The starting design is a 70-residue minibinder that lays two helices against a mostly loop-built surface of its target, an SHSP (small heat shock protein) domain-containing protein from land plants. All structures and changes in binding described here are computed, not measured.

Target sequence: MATTAVDVKELANSYVFVADMPGLKHSDIKVQVENDNVLKISGERRREDAVQDGEVKYVRVERSAGKFMRKFNLPTNANLDQISAGCQDGLLTIVVPKMPPPDIYRPRTFDVNVTSGNLGQ

Starting design: SKEEILELFLKYLRRYIRRLRRLRARRAARAAAGDDDGEEEDEEYERGYLAFIAYYFNQMKDFLKYLASQ

Structure prediction before any mutation:
Amino acid sequence: MATTAVDVKELANSYVFVADMPGLKHSDIKVQVENDNVLKISGERRREDAVQDGEVKYVRVERSAGKFMRKFNLPTNANLDQISAGCQDGLLTIVVPKMPPPDIYRPRTFDVNVTSGNLGQ
Amino acid sequence: SKEEILELFLKYLRRYIRRLRRLRARRAARAAAGDDDGEEEDEEYERGYLAFIAYYFNQMKDFLKYLASQ
Repeated sequence: MATTAVDVKELANSYVFVADMPGLKHSDIKVQVENDNVLKISGERRREDAVQDGEVKYVRVERSAGKFMRKFNLPTNANLDQISAGCQDGLLTIVVPKMPPPDIYRPRTFDVNVTSGNLGQ
Repeated sequence: SKEEILELFLKYLRRYIRRLRRLRARRAARAAAGDDDGEEEDEEYERGYLAFIAYYFNQMKDFLKYLASQ
């Protein structure tokens, strides 16, 4: 089974996962969080003939079918209570908001370039 | 209100304490089974959870000091 392609974007207040899901509906796809730190995307791609009576002989099979699963480590600032997901036009979009730090003290000097992010996977 | 602000700090603090406790439980179970796989990642998560706990705790402490000075 070919690996499902997924892009991961970091925005100012969220992480966004965009997965290629051609021909799948939201009911075919499951999005879960494991161990407070792993985003799991899974599901099953079924062939169109699986539920119909009839004699079908496949002469050539190149389209993928079957179960798929992808896992991604989430950063420690992920807001696990506010994850949302949508599927449209063969794309699954998952939005993982960042936890907002409260700010009650603001001495500022200038920007500092940070060489590491919260999302390393 | 000040009660709402305190409740928010407590909510986030409890959330990260729970995450830390669950992580430590998983690390202990792996160590008992002799499983070293994922140890470096677990160390990074533990440091991150501890950092958030310290952050929210200090924000709550500073807020309580401000209220006491009113």

On binder helix 1, Tyr12 and Tyr16 rest against target Met99, while Arg15 and Arg22 form salt bridges with target Asp81 and Asp36, respectively. On helix 2, Tyr45, Tyr49 and Phe52 gather around target Thr76, and Tyr55 meets target Pro102. Each trial alters the binder and is compared with the template, the best design up to that point.

## Trial 1: Arg18Gly

Arg18, on helix 1, has no stable contact with the target. Binding is modelled for Arg18Gly, and the substitution helps. Gly18 makes no contact either, but the binder shifts and its Arg15 leaves target Met99. The contacts do not explain the gain. This variant becomes the template.

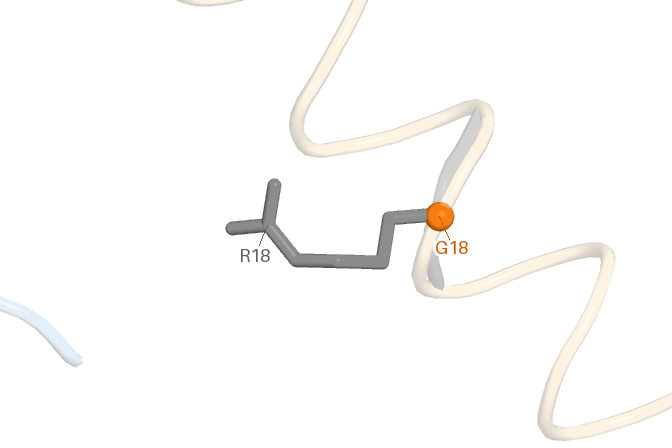
Arg18Gly, with the old side chain in gray and the new residue in orange; target residues, blue in close-ups, are too distant to appear here. In every panel, a dashed line is a polar contact in that particular model; a bond that most other predictions lack is treated as absent in the text.

## Trial 2: Phe52Met

Phe52, on helix 2, lies against target Thr76 and Asn77. The Phe52Met variant is predicted to bind no differently. Methionine keeps only the Asn77 contact, suggesting that an aromatic ring is dispensable here. The template is unchanged.

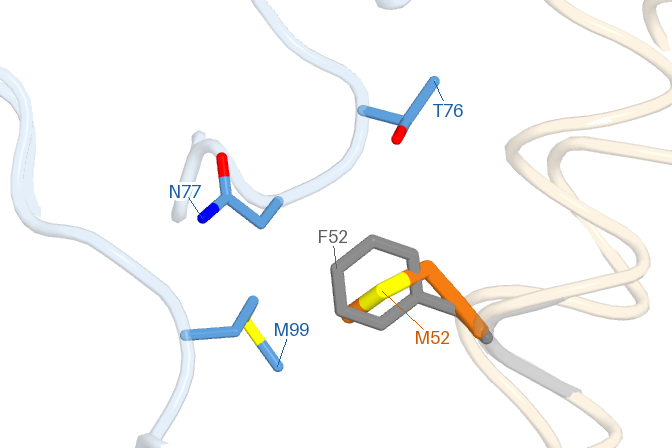
Phe52Met beside target Thr76, Asn77 and Met99.

## Trial 3: Tyr45Gln

Tyr45, on helix 2, nestles against target Asn37 and Thr76 and hydrogen-bonds to the backbone of target Leu74. With Tyr45Gln, predicted binding gets far worse. Glutamine still touches Asn37 and Thr76 and hydrogen-bonds to Asn37, but the Leu74 bond is lost and the binder moves. The shorter side chain probably cannot replace a rigid ring that holds a hydroxyl out to the backbone. Tyr45 stays.

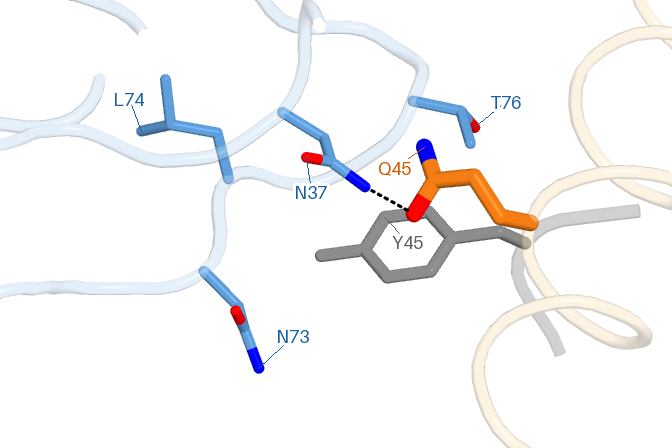
Tyr45Gln among target Asn37, Asn73, Leu74 and Thr76.

## Trial 4: Ala25Lys

Ala25, on helix 1, has no lasting partner on the target. In the model, Ala25Lys neither helps nor hurts binding. The longer, positively charged lysine finds no partner either and is not kept.

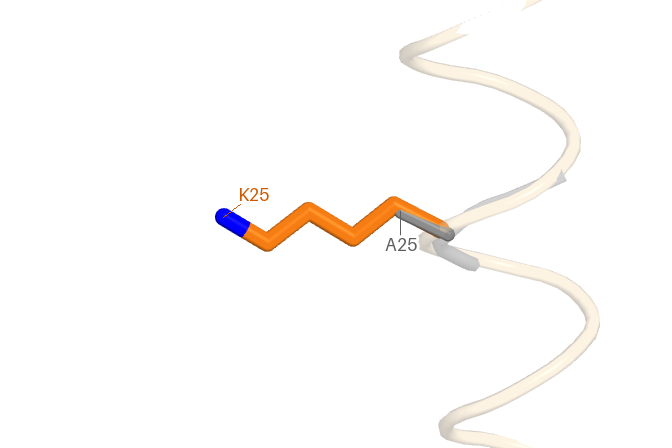
Ala25Lys, with no target residue near enough to draw.

## Trial 5: Tyr45Gln+Ala51Glu+Lys61Arg

Of these helix 2 positions, only Tyr45 engages the target, at Asn37, Leu74 and Thr76. The variant is predicted to bind far worse and is dropped. It has no reliable placement from which to read contacts. Tyr45Gln alone causes a large loss, so it may be explanation enough.

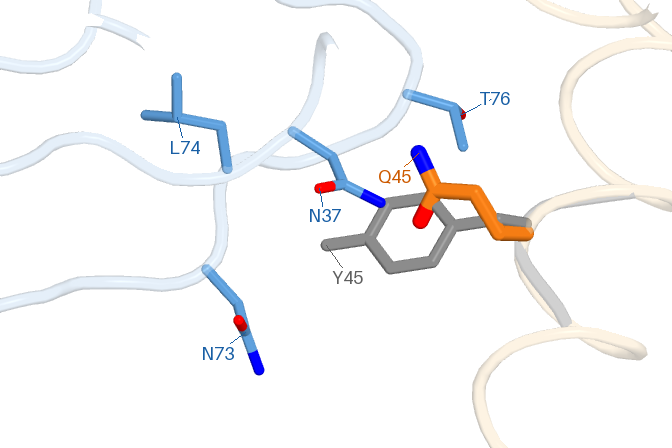
Tyr45Gln overlaid on the template's pose, near target Asn37, Leu74 and Thr76.

## Trial 6: Tyr55Phe

In the template, Tyr55 of helix 2 leans on target Pro101 and Pro102. With Tyr55Phe, computed binding stays about where it was. The binder shifts, and phenylalanine retains Pro102. Aromatic rings stack well on proline, so the hydroxyl probably adds little. The template keeps tyrosine.

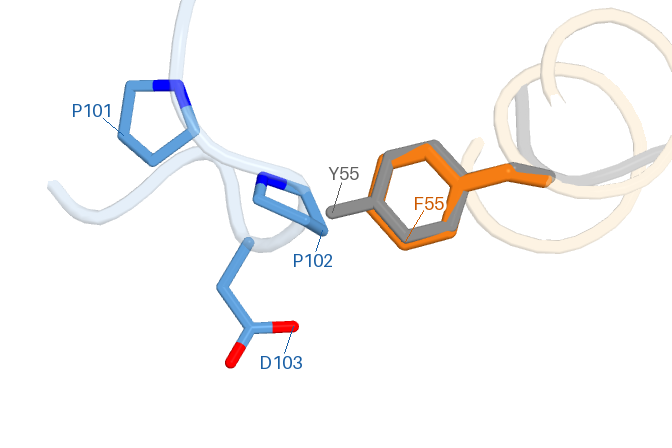
Tyr55Phe next to target Pro101, Pro102 and Asp103.

## Trial 7: Leu13Ile

Leu13, on helix 1, makes no consistent target contact. Modelling finds that Leu13Ile neither helps nor hurts binding. The pose changes, but the similarly hydrophobic isoleucine also stays out of the interface. It is not carried forward.

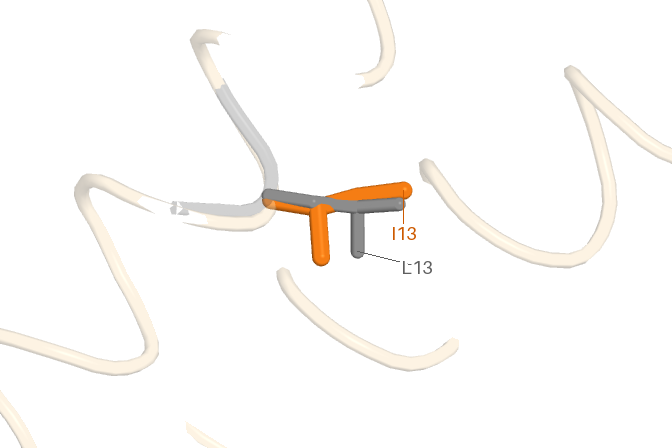
Leu13Ile, with no target residue within drawing range.

## Trial 8: Tyr45Leu

This substitution replaces the ring that touches target Asn37 and Thr76 and the hydroxyl that bonds to target Leu74. The Tyr45Leu variant is expected to bind worse. Leucine reaches only Asn37, suggesting that hydrophobic bulk cannot replace tyrosine's reach and hydrogen bond. The template stands.

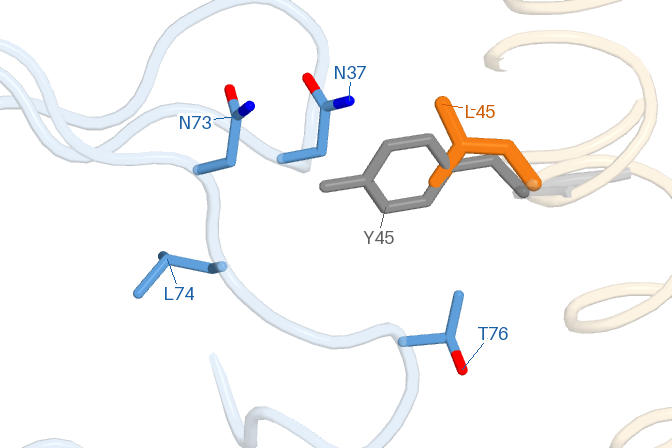
Tyr45Leu with target Asn37, Asn73, Leu74 and Thr76.

## Trial 9: Phe63Met

Phe63, late in helix 2, sits against target Tyr105. When it comes to Phe63Met, predicted binding holds level. Methionine loses that contact, so this aromatic pairing seems to contribute little. Phe63 is retained.

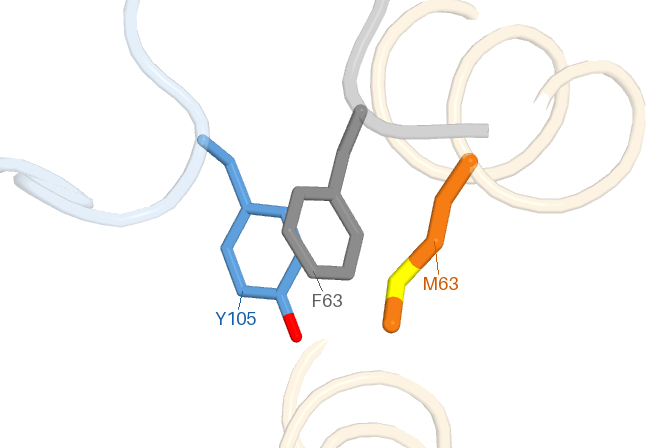
Phe63Met near target Tyr105.

## Trial 10: Tyr16Arg+Phe52Gly+Ser69Thr

Binder Tyr16 hydrogen-bonds to the backbone of target Thr76 and touches Thr76 and Met99. Binder Phe52 meets target Thr76 and Asn77, while Ser69, on helix 2, has no regular contact. Together the substitutions greatly hurt predicted binding and are discarded. The variant cannot be placed with confidence. Removing both rings from around Thr76 is a plausible cause, as is glycine loosening the helix, but no substitution can be singled out.

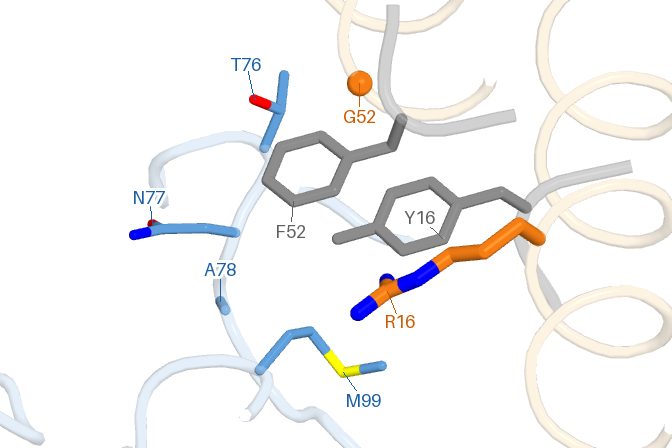
Tyr16Arg+Phe52Gly overlaid on the template's pose, with target Thr76, Asn77, Ala78 and Met99.

## Trial 11: Arg22Ile

Arg22, on helix 1, forms the salt bridge to target Asp36. The Arg22Ile variant is computed to bind far worse. No dependable pose emerges, but a short, nonpolar side chain cannot pair with a carboxylate, so the salt bridge is probably an anchor. Arg22 stays.

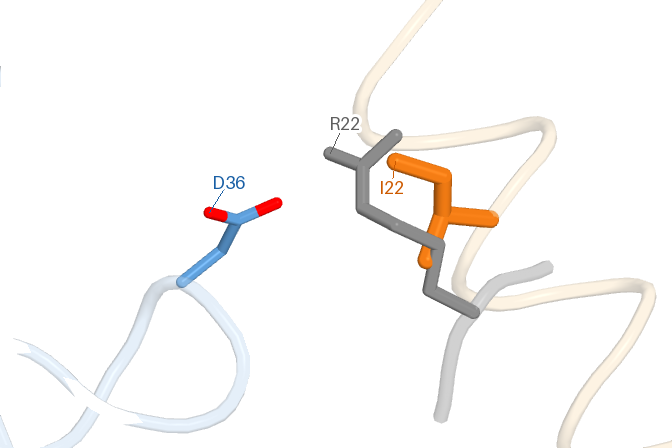
Arg22Ile with target Asp36.

## Trial 12: Tyr45Leu+Tyr55Arg+Asp62Arg

On helix 2, Tyr45 contacts target Asn37, Leu74 and Thr76, Tyr55 contacts target Pro101 and Pro102, and Asp62 contacts target Tyr105. With all three replaced, predicted binding gets much worse. The placement is uncertain, and the variant is set aside. The loss exceeds that of Tyr45Leu alone, so one or both arginines probably add to it.

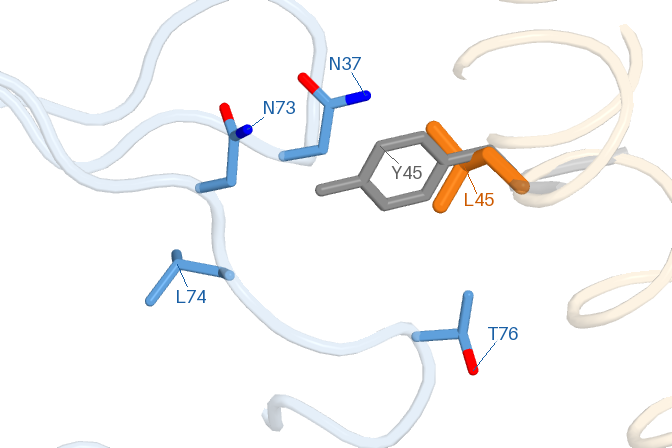
Tyr45Leu superimposed on the template's pose, beside target Asn37, Leu74 and Thr76.

## Trial 13: Arg15Ile

Arg15, on helix 1, lies against target Asp81 in a salt bridge and hydrogen-bonds to target Asn79. Arg15Ile is predicted to help binding. Isoleucine only grazes target Asp81 and Met99, so the contacts offer no clear reason. Possibly arginine's polar bonds do not repay the cost of desolvating and immobilizing it. This variant becomes the template.

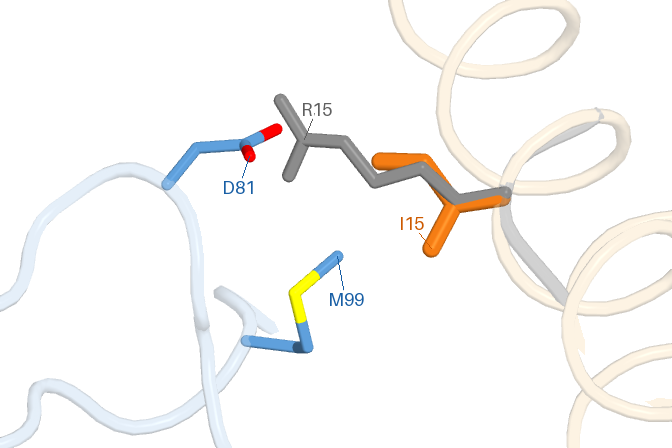
Arg15Ile near target Asp81 and Met99.

## Trial 14: Tyr12Met+Tyr45Glu+Tyr55Phe

Binder Tyr12 rests on target Met99, Tyr45 holds target Asn37, Leu74 and Thr76, and Tyr55 covers target Pro101 and Pro102. For this variant, the modelled interface binds far worse. No trustworthy pose is found, and the template stands. Tyr45Glu is the likeliest cause given the other replacements there, but it is not tested alone.

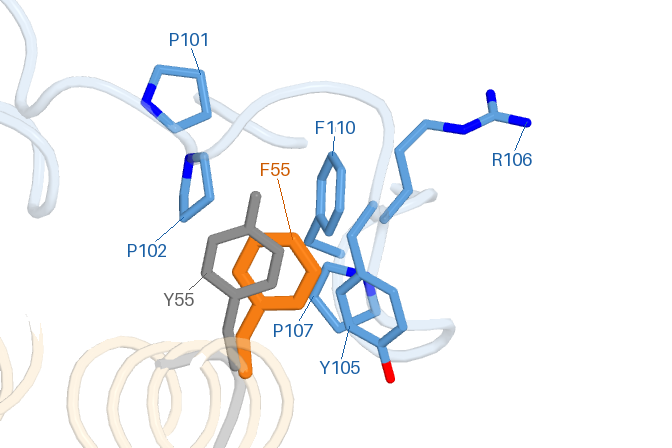
Tyr55Phe overlaid on the template's pose, with target residues including Pro101, Pro102 and Tyr105.

## Trial 15: Phe9Tyr

Phe9, on helix 1, touches target Pro102. With Phe9Tyr, expected binding stays much the same. Tyrosine does not maintain the contact, which therefore looks minor. The template keeps Phe9.

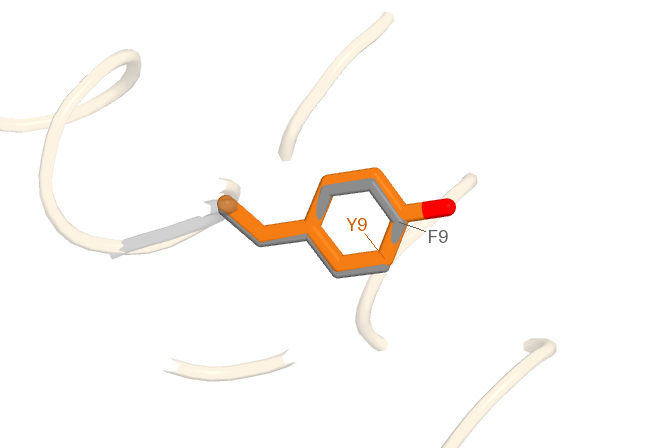
Phe9Tyr, with no target residue close enough to show.

## Trial 16: Asp62Arg

In the current template, Asp62 of helix 2 has no persistent target contact. Asp62Arg neither helps nor hurts computed binding. Arginine also goes unpartnered and is not kept. This tolerance suggests that Tyr55Arg is the more costly arginine in trial 12, although the templates differ.

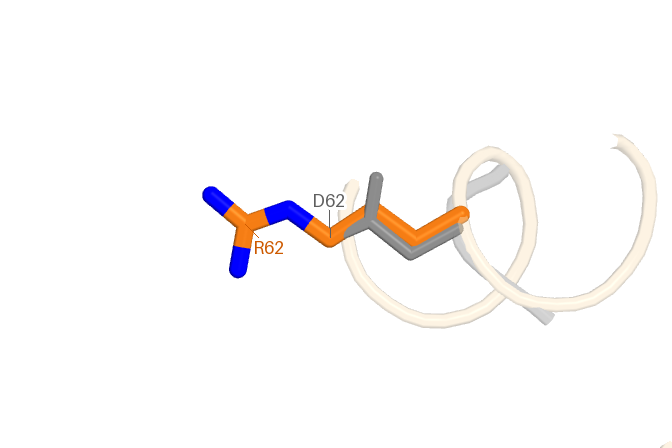
Asp62Arg, with no target residue in drawing range.

## Trial 17: Ile5Arg+Phe52Met+Gln59Pro

Ile5, early in helix 1, has no stable target contact. On helix 2, Phe52 lies on target Thr76 and Asn77, and Gln59 just brushes target Pro102. The variant is predicted to bind better and becomes the template.

Arg5 forms a salt bridge with target Asp103 and lies against target Tyr105, Met52 keeps target Asn77, and Pro59 settles on target Pro102, although proline usually strains a helix. Phe52Met alone is neutral on an earlier template, so the gain plausibly comes from Arg5, Pro59 or both.

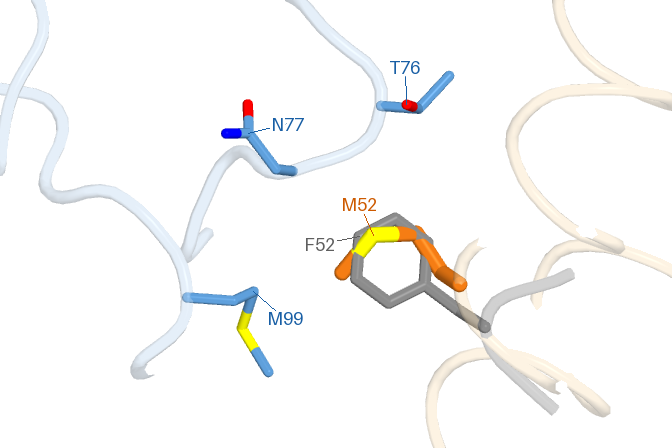
Phe52Met with target Thr76, Asn77 and Met99.

## Trial 18: Tyr45Leu

Binder Tyr45 now hydrogen-bonds to the backbones of target Asn37 and Leu74 while touching Asn37 and Thr76. With Tyr45Leu, predicted binding gets worse. Leucine keeps only its packing against Asn37, and hydrogen bonds from binder Arg19 to the target Thr76 backbone and from binder Glu41 to target Asn73 also disappear. Tyrosine may therefore steady neighboring contacts as well as making its own. The substitution is not kept.

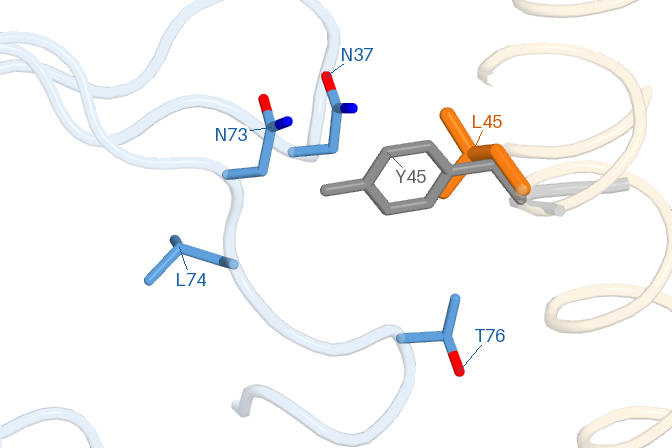
Tyr45Leu among target Asn37, Asn73, Leu74 and Thr76.

## What the target wants from a binder

The best design carries Ile5Arg+Arg15Ile+Arg18Gly+Phe52Met+Gln59Pro. It is predicted to bind far better than the start, with a confidently modelled interface.

Final design: SKEERLELFLKYLRIYIGRLRRLRARRAARAAAGDDDGEEEDEEYERGYLAMIAYYFNPMKDFLKYLASQ

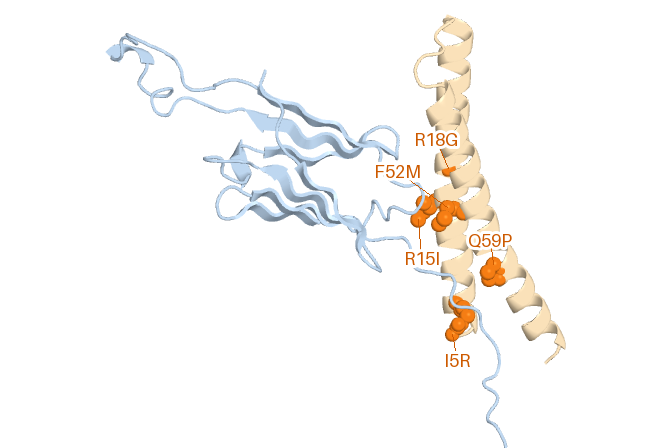
The final complex, with the target in pale blue, the binder in pale orange and side chains that differ from the start as orange spheres.

The predictions most clearly favor tyrosine at binder position 45, with its ring against target Asn37 and Thr76 and a hydrogen bond to the Leu74 backbone, and arginine at position 22, opposite target Asp36. Binder Tyr16, Arg19 and Arg26 add hydrogen bonds to the backbone of target loops, though none is tested alone.

Along the target's Pro100 to Tyr105 stretch, the favored design combines binder Arg5 facing target Asp103 with Pro59 and an aromatic ring at position 55 against target Pro102. Binder position 52 accepts phenylalanine or methionine, and position 55 tyrosine or phenylalanine. Isoleucine at 15 and glycine at 18 are preferred to arginine for unclear reasons, and the former shows that a salt bridge is not always worth keeping.

The predictions argue against shorter side chains at 45, whether polar or hydrophobic, against giving up the charge at 22, and, less certainly, against removing the rings at 16 and 52 together.